The target is the bacterial serine/threonine-protein kinase BtrW: MKSGENLIVKIKNDIGAIAELREKVGAFCAANKMPLKSVNNVKLAVDEILTNVISYAFKDRDTHEIIVRAGLSQSFLHIEIEDDGWQFNPLRLPEPDIEKPLEERQIGGLGVYLVRKIMDGVEYRRENEKNILIMKKNIAIMQ

The starting design is a 71-residue minibinder: SDVIKEILAFLKENPDVFKQVAVFLLEKRDNFGKISESDEEEVVRFLKKHTGDKFTDEQLKQAIYELLKII

The site on BtrW combines a helical stretch, including Lys37, Leu44 and Glu48, with the loops and helices running from Ile98 to Ile118. The binder meets it mainly with its second helix, helped by its third. All structures and binding effects here are model predictions, not experimental findings. Each variant is compared with the parent, the best design up to that point.

What does Asp16Tyr + Glu27Ile + Ile71Met do to the interaction with the target?

Prediction: It loosens the interaction. Tyr16 rests on the target's Ile107, as the aspartate did, and Met71 makes a backbone hydrogen bond to target Asn41. Ile27 keeps target Ile98 and adds Tyr113, but gives up the salt bridge to Arg105. That loss may contribute, although a new bridge forms between binder Asp30 and target Lys117.

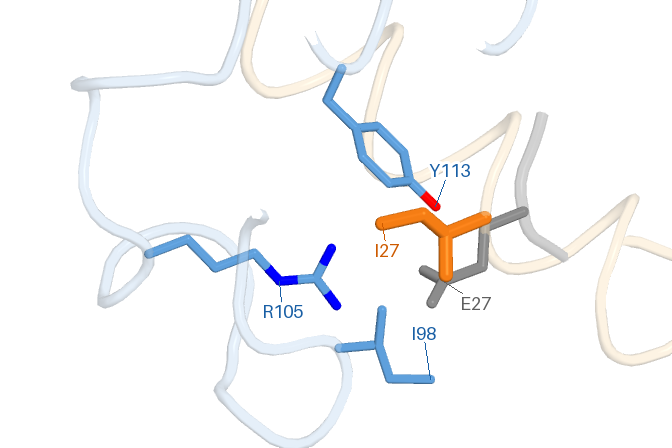
Glu27Ile near target Ile98, Arg105 and Tyr113, with the old side chain in gray, the new one in orange and target residues in blue. Throughout, dashed lines are the polar contacts of just the one model drawn; some don't hold up in repeat predictions, and the text doesn't count them.

With Phe18Met + Val43Met, is binding tightened or loosened?

Prediction: Loosened, and by a lot. In the parent, Phe18 lies against the target's Leu44, while Val43 only grazes its Leu102. The variant cannot be placed reliably on the target, so there are no new contacts to inspect and neither methionine can be singled out.

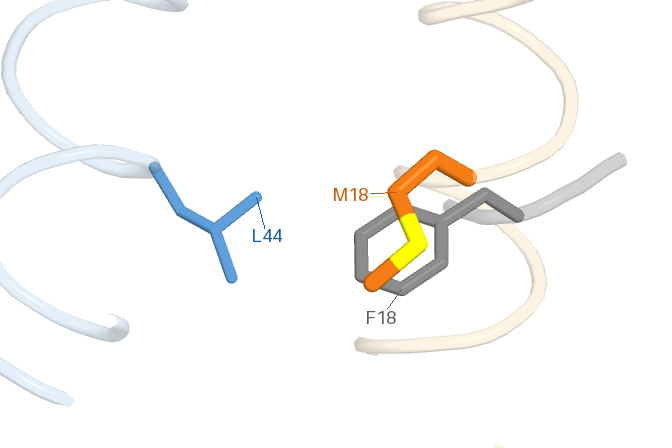
Phe18Met beside target Leu44.

Were the binder to carry Lys19Tyr + Ala22Val, how would it fare against the parent?

Prediction: Likely far worse. Lys19 forms a salt bridge with the target's Glu48. Tyrosine replaces it with a hydrogen bond and packs against target Leu110, Gly111 and Leu114, while Val22 also settles onto Leu114. The added packing apparently cannot make up for the missing charge, or for binder Val23 and Phe46 losing touch with target Leu110 and Glu103, respectively.

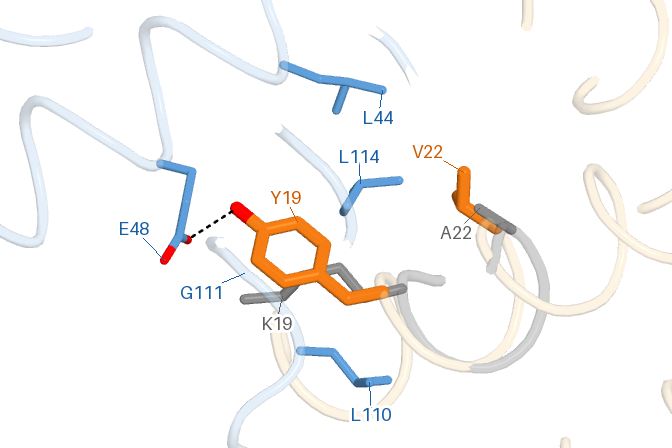
Lys19Tyr and Ala22Val with target Leu44, Glu48, Leu110, Gly111 and Leu114.

Any binding penalty from Lys19Tyr + Glu27Asp + Ile70Gln?

Prediction: Yes, a penalty. Asp27 preserves the glutamate's contacts with target Ile98 and Arg105, and position 70, in the fourth helix, stays at the fringe. Tyr19 again trades the salt bridge to target Glu48 for a hydrogen bond, making it the likeliest cause.

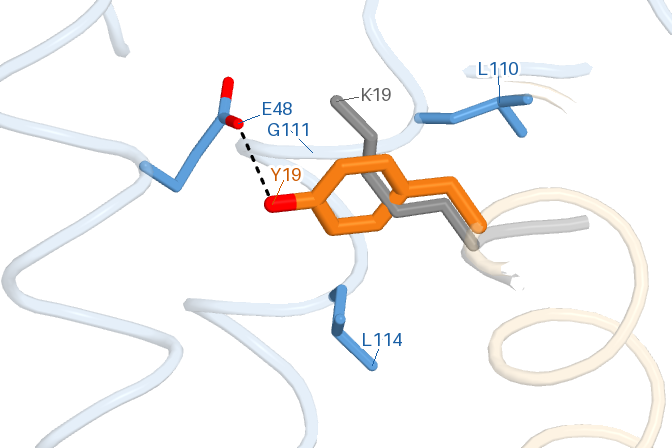
Lys19Tyr with target Glu48, Leu110, Gly111 and Leu114.

Does Asp16Asn + Ile70Met make this a better or a worse binder?

Prediction: A better binder, and it becomes the parent. The contacts do not show why. Asn16 sits on the target's Ile107 as before, and Met70 still only brushes its Lys37, Asn40 and Asn41. A neutral amide may be more comfortable than a carboxylate beside a hydrophobic residue, but that is a guess.

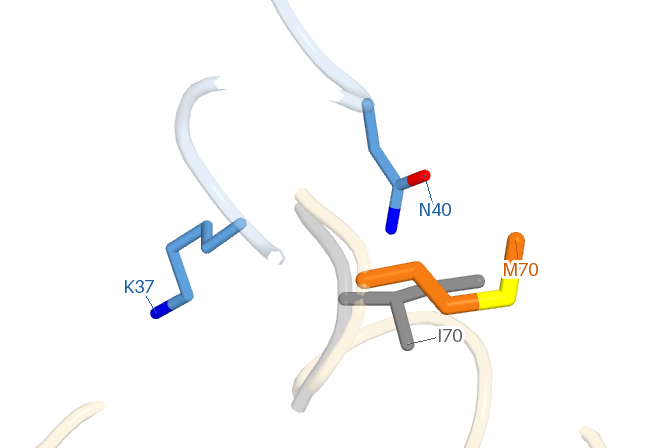
Ile70Met near target Lys37 and Asn40.

With Lys19Arg + Val23Ile, does the binder become less sticky toward the target?

Prediction: No, it becomes stickier, and both substitutions join the parent. Arg19 keeps the salt bridge to target Glu48 and the contact with Leu110, and now packs against Glu48 too. Ile23 meets the same target patch as valine, Leu110, Tyr113 and Leu114, where an extra carbon may improve the fit. Binder Lys28 also no longer sits close to the similarly charged target Arg105.

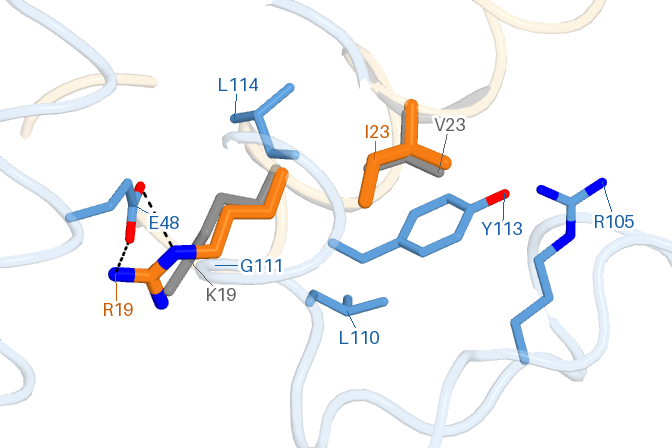
Lys19Arg and Val23Ile with target Glu48, Leu110, Tyr113 and Leu114.

How does Arg19Ile + Gln20Phe affect the interaction?

Prediction: It loosens it greatly. Phe20 spreads beyond the glutamine's contacts, target Ile107 and Leu110, to reach Leu102, Arg105 and Gln106, while binder Asn16 loses Ile107. Ile19 gains hydrophobic contacts but lies against the target's Glu48 with no charge to offer. Leaving that carboxylate unpaired is probably costly.

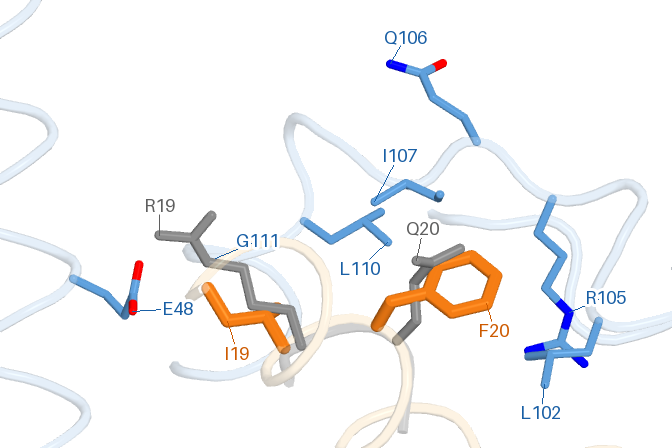
Arg19Ile and Gln20Phe with target Glu48, Leu102, Arg105, Ile107 and Leu110.

Is binding tighter or looser with Ala22Gly + Ile71Leu?

Prediction: Looser, by the look of it. In this parent, Ala22 rests its methyl group on the target's Leu114, which glycine hardly reaches. Glycine also tends to destabilize helices. At the binder's tip, Leu71 skims target Lys37, Asn41 and Leu44 just as isoleucine did, so suspicion falls on position 22.

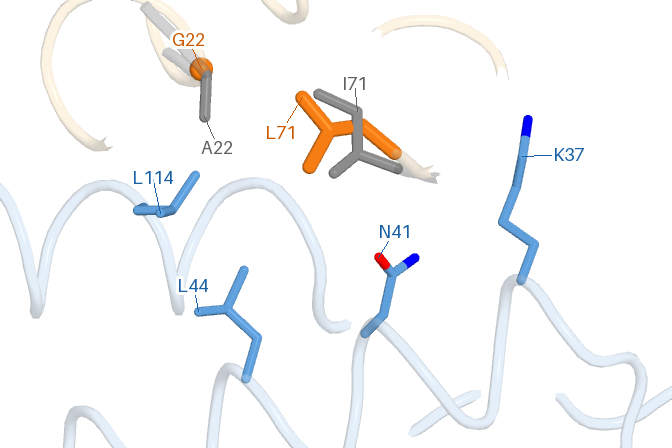
Ala22Gly and Ile71Leu with target Lys37, Asn41, Leu44 and Leu114.

How would a binder with Arg19Met + Leu68Glu compare with the parent?

Prediction: Likely much worse. Position 68 has only a glancing contact with target Lys37 either way. Methionine is long and flexible like arginine, and it packs on target Glu48, Leu110 and Leu114, but it cannot form the salt bridge. As with tyrosine and isoleucine, this suggests that packing is no replacement for charge at position 19.

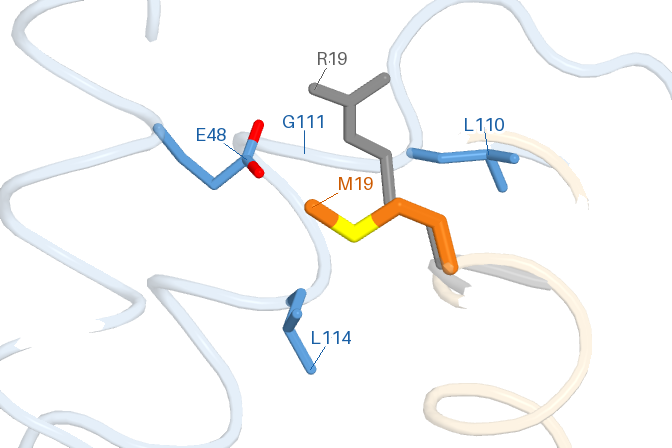
Arg19Met with target Glu48, Leu110, Gly111 and Leu114.

Is there a binding penalty for Ile23Arg + Phe24Met?

Prediction: Yes, a heavy one, and no dependable bound structure emerges. In the parent, Ile23 nestles against target Leu110, Tyr113 and Leu114, and Phe24 covers target Leu102. A long, charged side chain is plausibly a poor match for the first patch, though the loss of the ring may contribute.

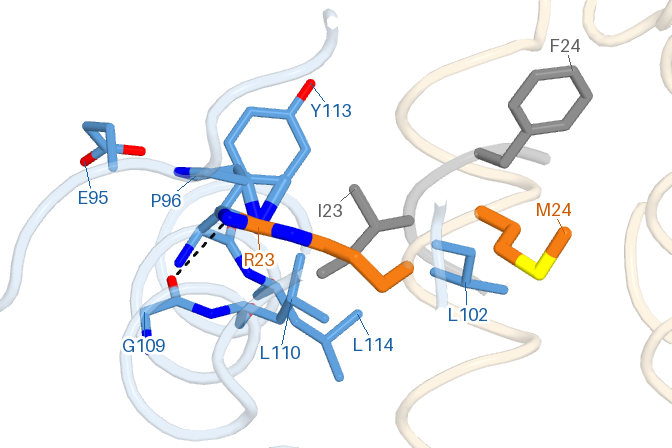
Ile23Arg and Phe24Met with target Leu102, Leu110, Tyr113 and Leu114.

Would Glu27Gln + Met70Val give a better binder or a worse one?

Prediction: Neither; it stays comparable, and the parent is kept. Gln27 swaps the salt bridge to target Arg105 for a hydrogen bond, still packs on target Ile98, and adds a hydrogen bond to that residue's backbone. Val70 remains peripheral. The charge at position 27 seems dispensable when a polar group takes its place.

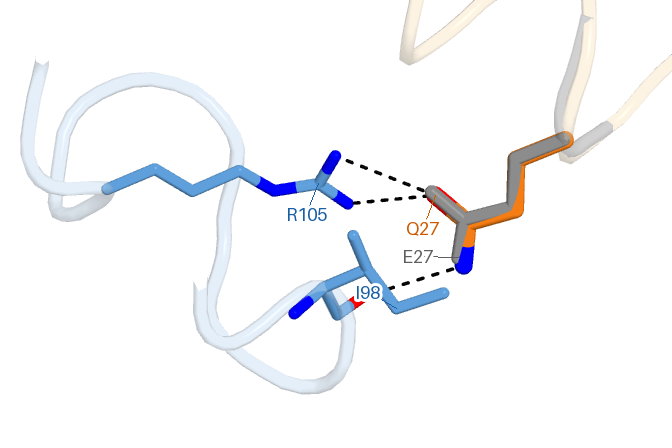
Glu27Gln with target Ile98 and Arg105.

Does Asn16Gln + Leu26Ala + Lys69Glu make the binder less sticky?

Prediction: Yes, less sticky. Gln16 is longer than asparagine, yet only grazes the target's Ile107. Ala26 gives up the leucine's light contacts with target Leu114 and Ile118, and Glu69 stays at the edge near target Lys37. The thinner packing at 16 and 26 could explain the decline, even though binder Leu68 gains a backbone hydrogen bond to Lys37.

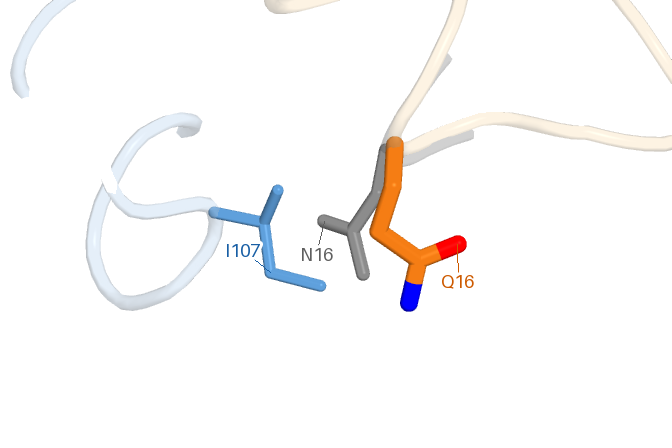
Asn16Gln beside target Ile107.

What happens to the interaction with Ile23Arg + Glu42Arg?

Prediction: It loosens sharply, and again the model finds no trustworthy placement. The parent's Glu42, in the third helix, packs on target Leu102 and hydrogen-bonds to its backbone, a role arginine may be unable to fill. Still, Ile23Arg is common to this variant and the earlier one with Phe24Met, which points toward position 23 needing a hydrophobic residue.

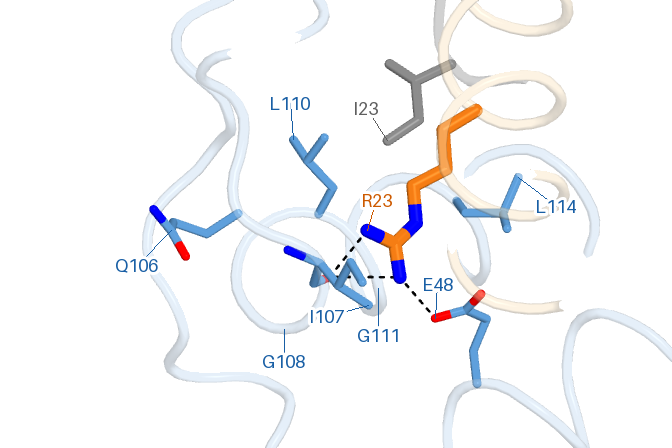
Ile23Arg with target Glu48, Ile107, Leu110 and Leu114.

With Gln20Val + Phe46Trp + Lys69Gln, does binding tighten or loosen?

Prediction: Seemingly neither, so the parent stays. Val20 adds target Leu102 to the glutamine's contacts, Trp46 extends from target Leu102 and Glu103 to Ile107, and Gln69 remains marginal. Binder Lys28, however, is back near target Arg105. That repulsion might offset the extra packing, or the new contacts may simply be worth little.

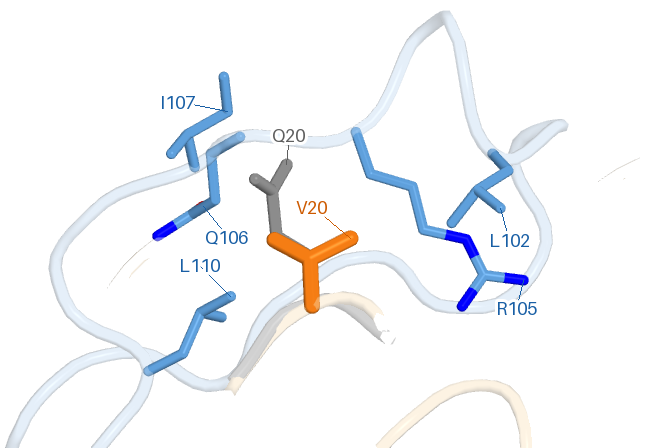
Gln20Val with target Leu102, Ile107 and Leu110.

If the binder carried Gln20His + Phe46Glu, how would it fare?

Prediction: Likely worse than the parent. His20 hydrogen-bonds to the backbone of target Leu102 and packs on Arg105, but leaves Leu110. Glu46 keeps target Leu102 and loses Glu103, and binder Glu27 slips off target Ile98. Replacing an aromatic ring with an acid near the target's own Glu103 is a plausible liability.

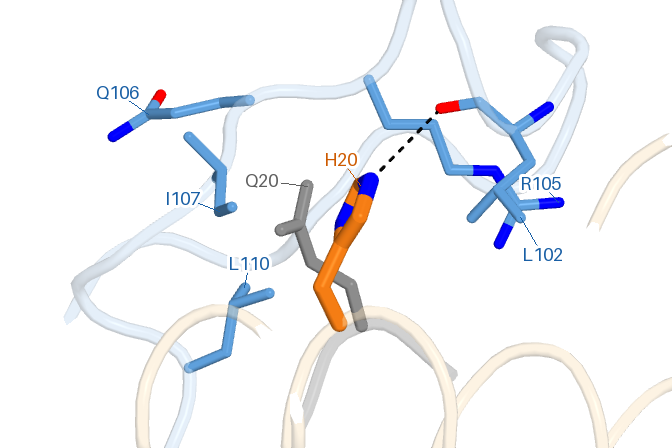
Gln20His with target Leu102, Arg105, Ile107 and Leu110.

Do Phe24Met + Lys49Val come with a binding penalty?

Prediction: Yes, they do. Met24 fails to hold the ring's contact with target Leu102, and Val49 loses the lysine's faint contact with target Glu103. The neighbors rearrange too: binder Asn16 picks up target Leu102 and Leu110, while binder Gln20 and Ile23 both lose Leu110. Phe24 may therefore help seat the whole helix.

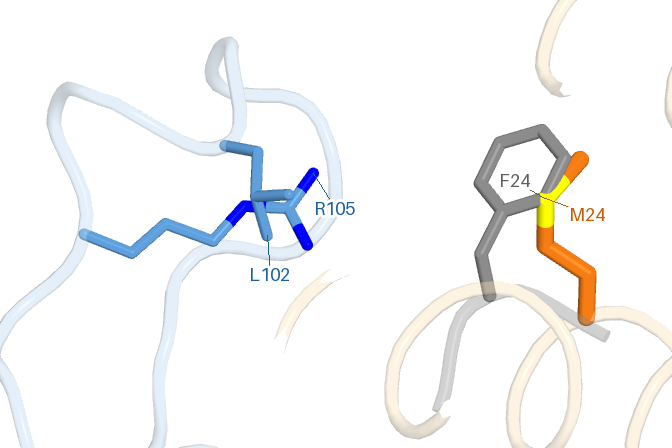
Phe24Met with target Leu102 and Arg105.

Is the binder better or worse with Gln20Leu + Lys69Asp + Ile71Leu?

Prediction: Better, and this variant becomes the parent. Leu20 gives up target Ile107 but keeps Leu110, now pairing leucine with leucine. Asp69 puts a negative charge in place of a positive one near target Lys37, although the contact remains slight, and Leu71 stays peripheral. Either the hydrophobic match or the charge reversal could help, and the contacts do not settle which.

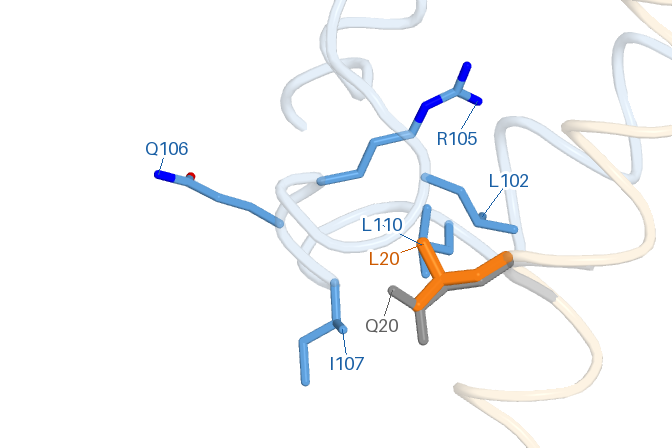
Gln20Leu with target Leu102, Ile107 and Leu110.

That variant is the best design overall. It carries Asp16Asn + Lys19Arg + Gln20Leu + Val23Ile + Lys69Asp + Ile70Met + Ile71Leu and is predicted to bind far better than the starting design, with a confidently modelled interface.

Its sequence is: SDVIKEILAFLKENPNVFRLVAIFLLEKRDNFGKISESDEEEVVRFLKKHTGDKFTDEQLKQAIYELLDML

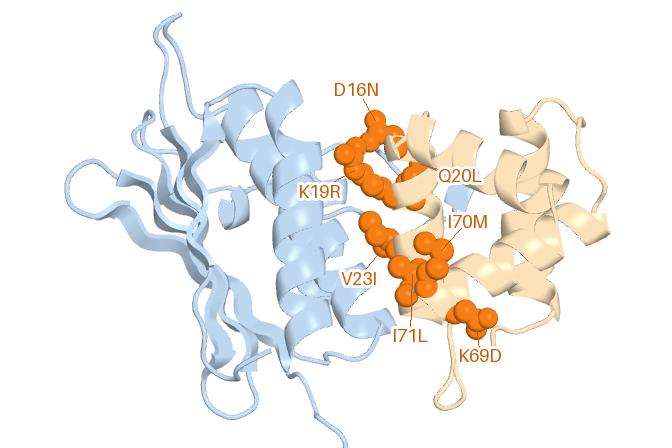
The final complex, with the target in pale blue, the binder in pale orange and the side chains that differ from the start as orange spheres.

What does BtrW want from a binder? The predictions favor a helix that offers a positive charge to the target's Glu48 and hydrophobic side chains to its Leu110, Tyr113 and Leu114. That means arginine or lysine at binder position 19, isoleucine or valine at 23, and alanine at 22, with leucine fitting well at 20. They also favor keeping Phe18 against target Leu44, and Phe24, Glu42 and an aromatic residue at 46 around target Leu102. Asparagine suits position 16, beside target Ile107, while position 27, by target Ile98, accepts glutamate or glutamine. Binder positions 68 to 71 only skim the target and give little firm guidance.

The substitutions to avoid, bearing in mind that none was tested alone, are an uncharged residue at 19, arginine at 23, glycine or valine at 22, and methionine or glutamate in place of the interface phenylalanines. In these predictions, extra contacts do not rescue a design that gives up the salt bridge to the target's Glu48.